Nanobody variants against a bacterial response regulator

The target was a response regulator transcription factor from the Terrabacteria group.

Target sequence, possibly a single domain of the protein: MSQKPDSEQGGRLDRLTSREREILECIVGGQSNKEIAATLLISEKTVKNHVSNILRKLELADRTQAAIYALKRGVAGRRLNE

Starting nanobody, numbered sequentially rather than by an antibody scheme: EVQLLESGGGLVQPGGSLRLSCAASGRSFSSYTIGWFRQAPGKGREFVATILSAGAWTYYGDSVKGRFTISRDNSKNTAYLQMNSLRAEDTAVYYCAAMLFPHRNWKKGELYEYWGQGTQVTVSS

Predicted structure:
């Protein structure tokens, strides 16, 4: 758990590979690992590995935190308050 | 909200190559999954290819796999379809389309929110 939330950490998304970025978009869209595997035509094991790497690179504890982190930074480009 | 405009269509001989472009204007091209679809006269719309927002995942219809390559350049707000080894049955109007989130039904055109006007590709000897 991070004890030091820092507004200067907005660049952590830059640590993600393109594949990880696209999996994070699926997470923001509410997909489970099984659903992500079906969407991308890959194994659920591969999805789990990518999710684990995403959490590590973003320094976050779980996928709920990852989804929230991504939404606050505008991942997937959707307007939230119209 | 994104507007799409296809270009690069034309007349080409069998075995030839053609590169289509899908230029986007409006917001957030880099957030969209881009698909190419085609419609031949008298036929329904057919899935051709899709590329996810950052370009890491690409998928193709069985009839074009190995011959067509989808790509994108997010810095230019443009997606591309490189069509090689063209055949008469590739003759169609080609459309690019965009949807915001990846979806397991990405072959289904009705899930794409935004569409271009289409560009004609004619393969004839």
């Amino acid at each position: 758990m991070s004890q030091k939330p820092d507004s200067e950490q907005g660049g952590r998304l830059d640590r993600l590979t393109s594949r990880e970025r696209e999996i994070l978009e699926c997470i923001v869209g509410g997909q489970s690992n099984k659903e992500i595997a079906a969407t991308l035509l890959i194994s659920e094991k591969t999805v789990k590995n990518h999710v684990s790497n995403i959490l590590r690179k973003l320094e976050l504890a779980d996928r709920t935190q990852a989804a929230i982190y991504a939404l606050k930074r505008g991942v997937a480009g959707r307007r939230l308050n119209e | 909200e994104v507007q799409l405009l296809e270009s690069g269509g034309g007349l080409v001989q069998p075995g030839g190559s053609l590169r289509l472009s899908c230029a986007a204007s409006g917001r957030s091209f880099s957030s969209y999954t881009i698909g190419w679809f085609r419609q031949a006269p008298g036929k329904g719309r057919e899935f051709v290819a899709t590329i996810l927002s950052a370009g890491a995942w690409t998928y193709y219809g069985d009839s074009v796999k190995g011959r067509f390559t989808i790509s994108r350049d997010n810095s230019k707000n443009t997606a591309y379809l490189q069509m090689n080894s063209l055949r008469a049955e590739d003759t169609a109007v080609y459309y690019c389309a965009a949807m915001l989130f990846p979806h397991r039904n990405w072959k289904k055109g009705e899930l794409y929110e935004y569409w271009g006007q289409g560009t004609q590709v004619t393969v004839s000897s």

All structures and outcomes here were computed, and none was checked by experiment.

The first mutant carried Tyr59→Ile in the nanobody's CDR2 loop. The tyrosine had rested against the target's Leu40 and Leu41 and hydrogen-bonded to the Leu40 backbone. The modelled interaction stayed about as strong, and the starting design remained the current lead. The pose shifted, bringing Ile59 against target Thr39. Among other changes, binder Arg104 formed a salt bridge with target Glu35 and binder Phe101 lost its contacts, so gains and losses may have cancelled.

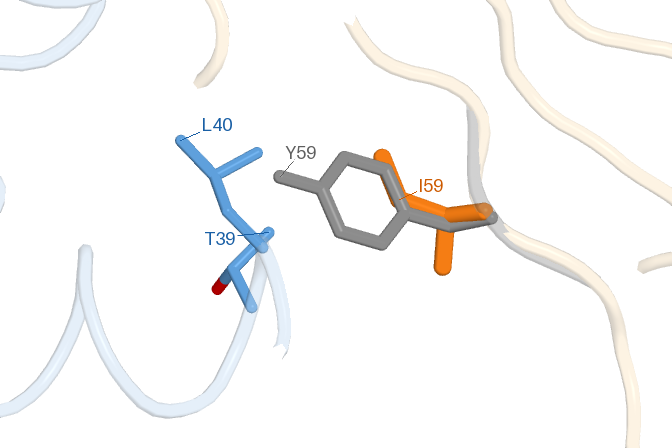
Tyr59→Ile by target Thr39 and Leu40, with the old binder laid onto the new pose, the old side chain in gray, the new in orange and target residues in blue. Here and below, any dashes link polar atoms that lie close in one sampled model; some don't hold up in repeat predictions, and the text doesn't count them.

In CDR3, Phe101→Leu replaced a ring that lay against the target's Gly29 and Arg78. The calculation favored this mutant, and it became the current lead. Leu101 settled against target Glu25 and Ala76, while binder Pro102 also reached Glu25 and binder Leu100 let go of Arg78. The smaller, branched side chain probably fitted this surface better while keeping the contact hydrophobic.

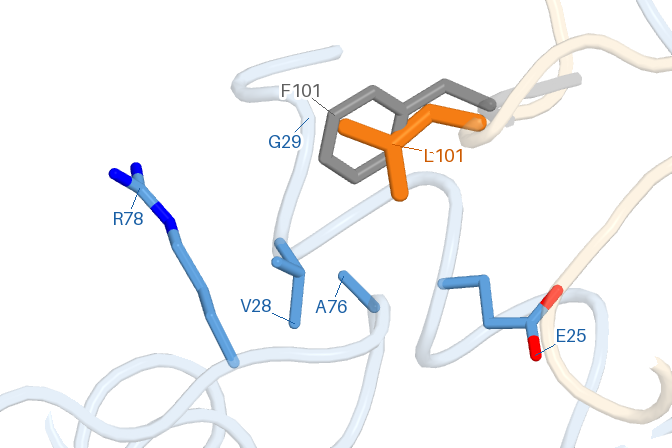
Phe101→Leu with target Glu25, Val28, Gly29, Ala76 and Arg78.

Pro102→Arg changed the next residue along, which touched target Glu25 and Cys26 and had a backbone hydrogen bond with target Gln31. The result was a large predicted loss. The model could not place the mutant with confidence, so there were no new contacts to interpret. Proline may have held the loop in shape, in a space too small for arginine.

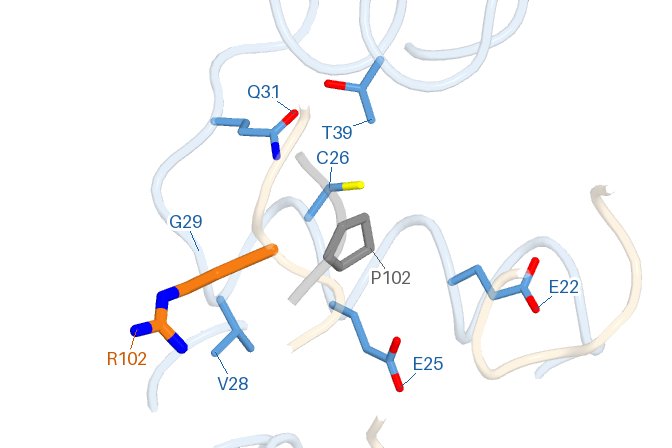
Pro102→Arg laid onto the earlier pose, near target Glu25, Cys26 and Gln31.

Back in CDR2, Ser53→Tyr put an aromatic ring in place of a serine that hydrogen-bonded to target Glu25 and had a backbone hydrogen bond with target Glu22. By the model, this mutant was far less likely to bind. No reliable arrangement of the two proteins emerged. Tyrosine also has a hydroxyl, but carries it much farther from the backbone, probably too far to do the serine's job.

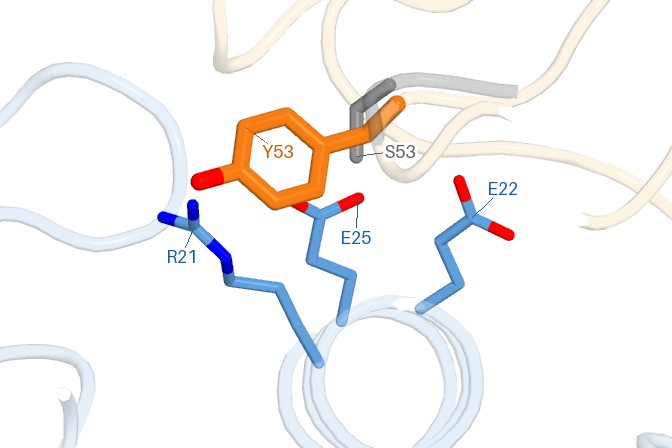
Ser53→Tyr superimposed on the earlier pose, with target Arg21, Glu22 and Glu25.

Trp57→Ser exchanged a large CDR2 side chain for a small one. The tryptophan had spread across the target's Arg19, Glu22, Ile23 and Leu40, with a backbone hydrogen bond to Glu22. The modelled interaction got weaker. Ser57 kept that bond and made side-chain hydrogen bonds to Arg19 and Glu22, but these apparently could not make up for the broad nonpolar contact of the ring.

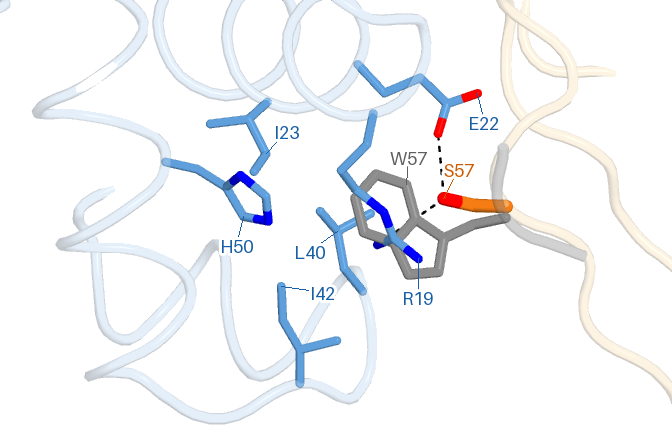
Trp57→Ser among target Arg19, Glu22, Ile23 and Leu40.

Ser53→Asn returned to the serine that bonded with target Glu22 and Glu25, this time with an amide. The calculation strongly disfavored it and gave no trustworthy pose. Asparagine is polar and only modestly larger than serine, so together with the tyrosine result this suggested a position with little spare room or strict hydrogen-bond geometry.

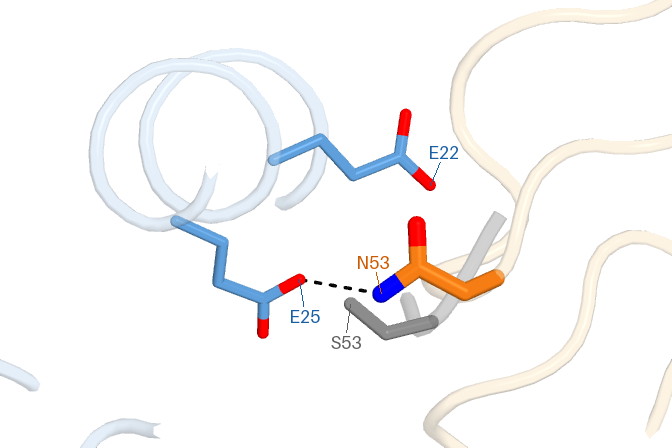
Ser53→Asn beside target Glu22 and Glu25.

Leu111→Val shortened a CDR3 residue that had no consistent contact with the target. This was a predicted gain, and the substitution joined Leu101 in the current lead. Val111 did not engage the target either, and binder Arg104 lost its packing and backbone hydrogen bond with target Thr39. The contacts did not explain the gain, though an effect on the loop's shape was possible.

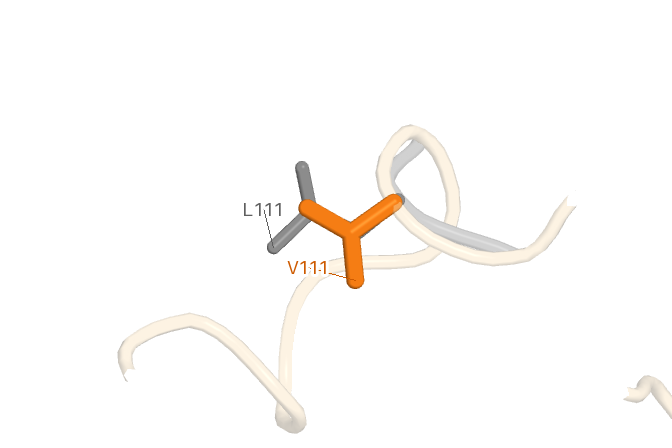
Leu111→Val, with no target residue near enough to draw.

Lys107→Tyr, also in CDR3, replaced a lysine that made no lasting contact with the target. The model rated the mutant more likely to bind, so Tyr107 was carried forward in the current lead with Leu101 and Val111. The tyrosine picked up no regular partner on the target. Any benefit was presumably indirect, perhaps from removing a charge or steadying the loop.

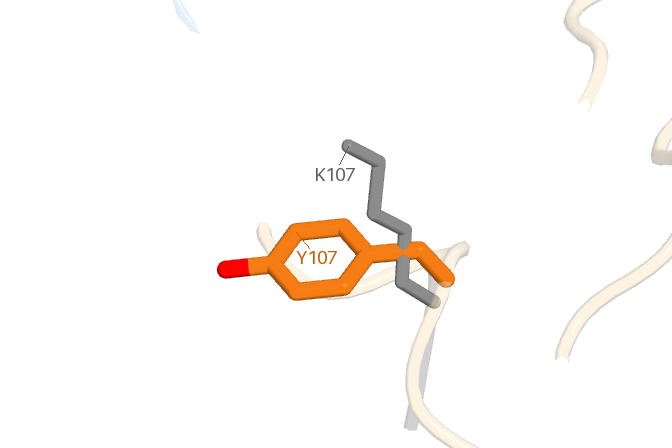
Lys107→Tyr, with no target residue within drawing range.

Arg104→Pro altered a CDR3 residue that by then leaned on target Ala38. The modelled interaction became much weaker. Pro104 touched target Gln31 instead, and binder Trp57 added a hydrogen bond to target Glu22 and a contact with target Ile42. Those additions gave no hint of a loss. Proline restricts the backbone and lacks an amide hydrogen, so it may have strained the loop, and losing the positive charge may also have mattered.

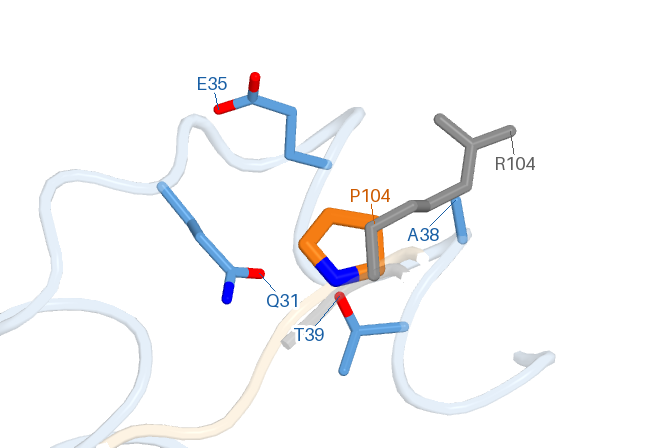
Arg104→Pro with target Gln31, Glu35, Ala38 and Thr39.

Ala56→Lys lengthened a CDR2 residue that sat against target Ser18 and Arg19 and hydrogen-bonded through its backbone to target Glu22. It was computed to be highly unfavorable, and the nanobody's placement became uncertain. A long, positive side chain could have crowded this close approach and been repelled by Arg19.

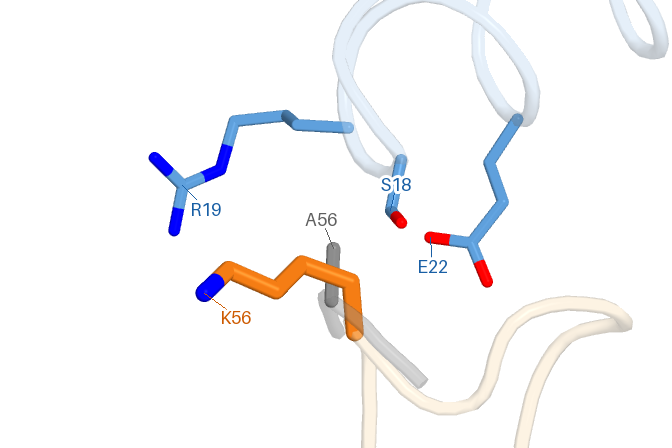
Ala56→Lys next to target Ser18, Arg19 and Glu22.

Leu52→Lys introduced the same charge at a CDR2 position that pressed against target Glu22. This mutant was much less likely to bind, by the model, which found no convincing way to dock it. A lysine beside a glutamate might suggest a salt bridge, but Glu22 was already hydrogen-bonded to the CDR2 backbone. Leucine may have sheltered those bonds from water, whereas lysine may have disrupted them.

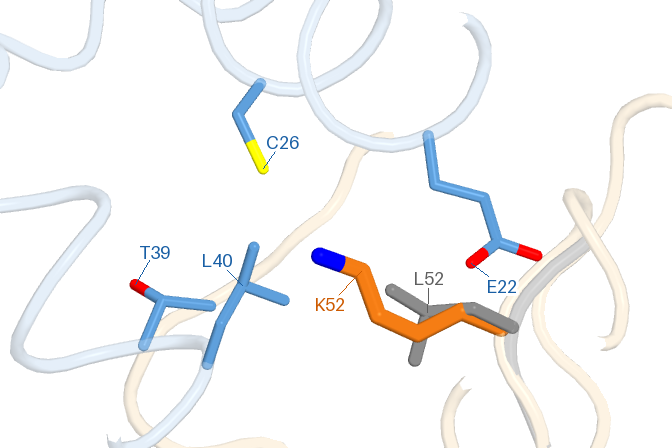
Leu52→Lys overlaid on the earlier pose, with target Glu22, Cys26, Thr39 and Leu40.

Leu101→Tyr put a ring back at a CDR3 position where, in the current lead, leucine touched target Glu25 and Val28. A large predicted loss followed. Tyr101 lay against target Val28, Gly29 and Ala76 but no longer met Glu25. Phenylalanine had also lacked that contact, which suggested that a flat ring suited the site less well than leucine did.

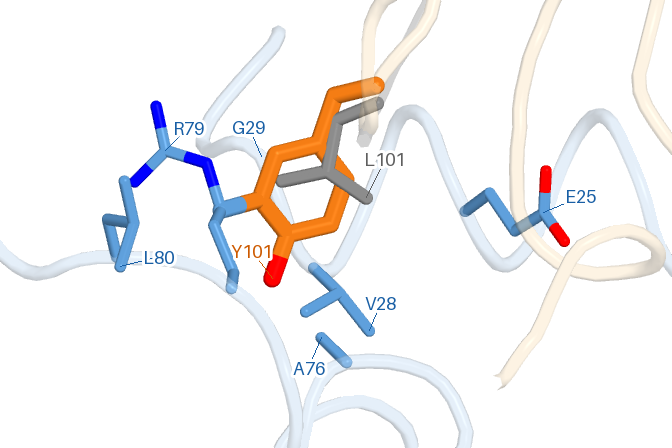
Leu101→Tyr near target Glu25, Val28, Gly29 and Ala76.

Tyr59→Lys replaced the CDR2 tyrosine that covered target Leu40 and Leu41 and bonded to the Leu40 backbone. The substitution was heavily disfavored by the calculation. Lys59 made the same contacts, hydrogen bond included, so these alone could not account for the result. A flexible, charged chain was plausibly a poorer neighbour for the leucines than a rigid ring.

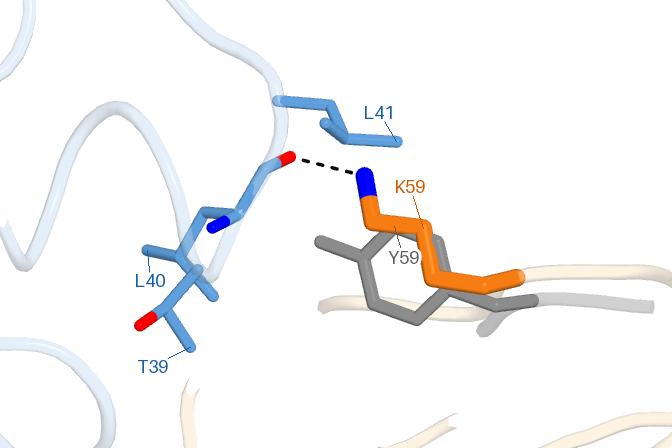
Tyr59→Lys alongside target Thr39, Leu40 and Leu41.

Leu101→Asn swapped the leucine lying on target Glu25 and Val28 for a polar residue of similar size. The model judged binding far less likely and did not settle on a dependable complex. Since the size changed little, the probable cause was the loss of hydrophobic character beside Val28.

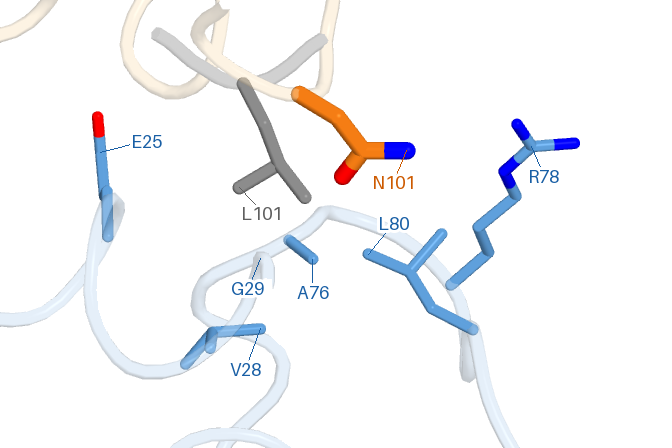
Leu101→Asn placed on the earlier pose, with target Glu25, Val28, Gly29 and Ala76.

In CDR1, Arg27→Asp reversed the charge of a residue with no persistent target contact. The modelled interaction was essentially unchanged, and the current lead kept its arginine. Asp27 formed no stable contact either, consistent with a position that contributed little to the interface.

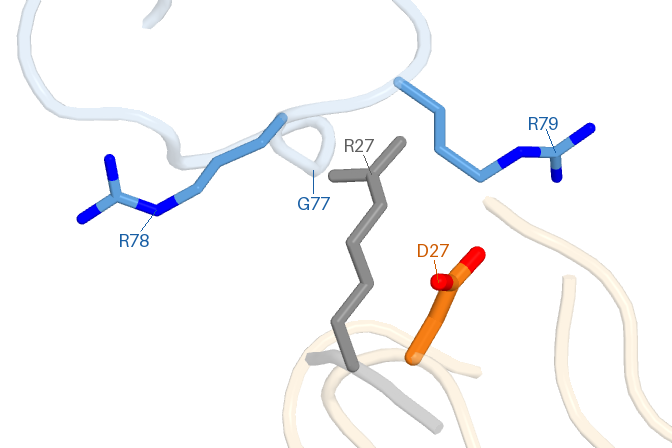
Arg27→Asp with target Gly77, Arg78 and Arg79.

Leu100→Ala trimmed a CDR3 side chain that rested on target Ala76. The change was computed to be unfavorable. Ala100 only grazed Ala76, so leucine's extra reach had probably supplied a useful hydrophobic contact.

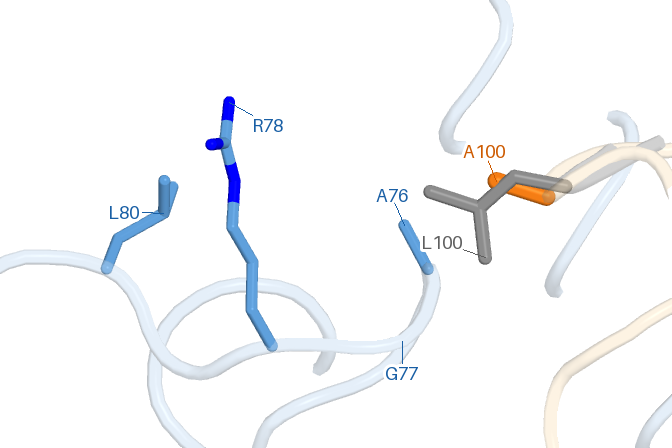
Leu100→Ala by target Ala76, Gly77, Arg78 and Leu80.

Tyr59→Val put a short, branched residue where tyrosine met target Leu40 and Leu41. The modelled interaction weakened sharply. Val59 hardly reached Leu41, and the hydrogen bond to the Leu40 backbone passed to binder Trp57, which lost its packing against target Glu22 and Ile23. Binder Leu101 also came away from target Glu25. Valine seemed too short for the site, and it lacked the compensating salt bridge seen in the isoleucine mutant's shifted pose.

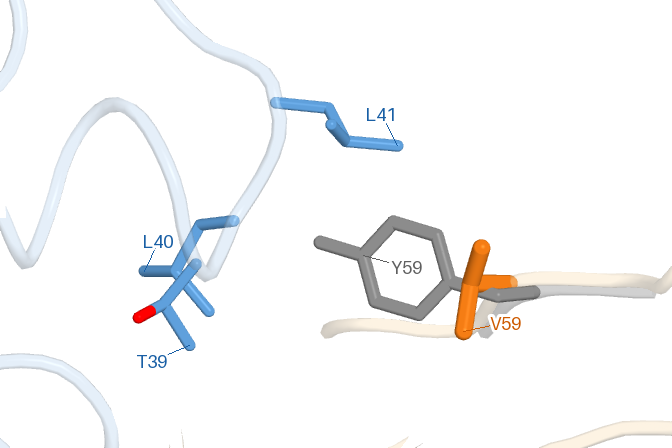
Tyr59→Val with target Thr39, Leu40 and Leu41.

Trp57→Lys placed a charged chain where the CDR2 tryptophan spanned target Arg19, Glu22, Ile23 and Leu40. The predicted loss was large, and the model offered no credible binding geometry. Like serine, lysine gave up the broad ring, but it also brought a positive charge toward Arg19 and a nonpolar patch, which may explain why it cost more.

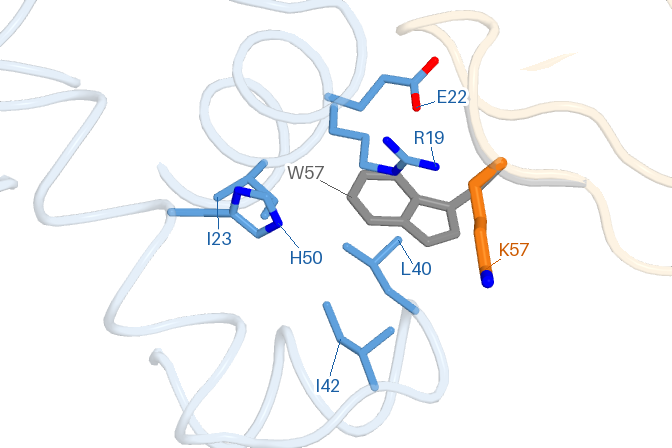
Trp57→Lys laid onto the earlier pose, among target Arg19, Glu22, Ile23 and Leu40.

The best design overall combined Phe101→Leu, Leu111→Val and Lys107→Tyr. By the model it was far more likely to bind than the starting nanobody, although confidence in its predicted interface was moderate.

Its sequence: EVQLLESGGGLVQPGGSLRLSCAASGRSFSSYTIGWFRQAPGKGREFVATILSAGAWTYYGDSVKGRFTISRDNSKNTAYLQMNSLRAEDTAVYYCAAMLLPHRNWYKGEVYEYWGQGTQVTVSS

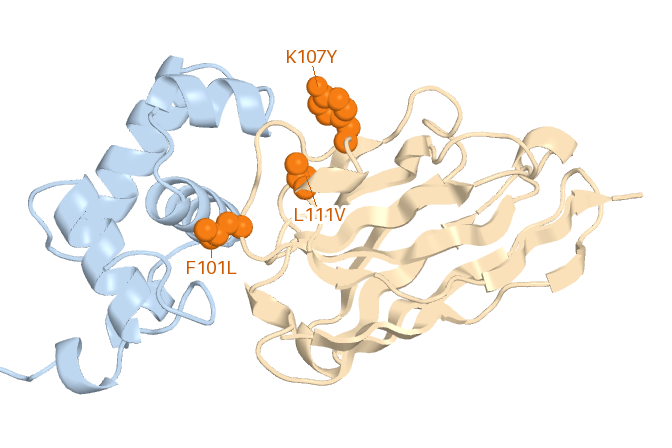
The whole final complex, with the target in pale blue, the binder in pale orange and the side chains that differ from the start as orange spheres.

The predictions favored a binder whose CDR2 fitted closely around the target's Glu22, with backbone hydrogen bonds from binder Ala54, Gly55, Ala56 and Trp57. That loop did best with a small Ser53 bonding to target Glu25, a small Ala56, a nonpolar Leu52 and the broad ring of Trp57 over target Arg19, Ile23 and Leu40. Binder Tyr59 suited the target's Leu40 and Leu41, and of its replacements only isoleucine matched it, in a shifted pose.

In CDR3, the calculation preferred leucines at positions 100 and 101, the first reaching target Ala76 and the second target Glu25 and Val28, followed by Pro102 against target Cys26. Binder Trp106 contacted target Thr39 and Leu41 but was never varied. Tyr107 and Val111 were favored without steadily touching the target, so loop positions outside the interface mattered too.

The changes to avoid, by these predictions, were lysine at binder positions 52, 56, 57 or 59, larger residues at 53, much smaller ones at 57 or 100, valine at 59, aromatic or polar side chains at 101, arginine at 102 and proline at 104.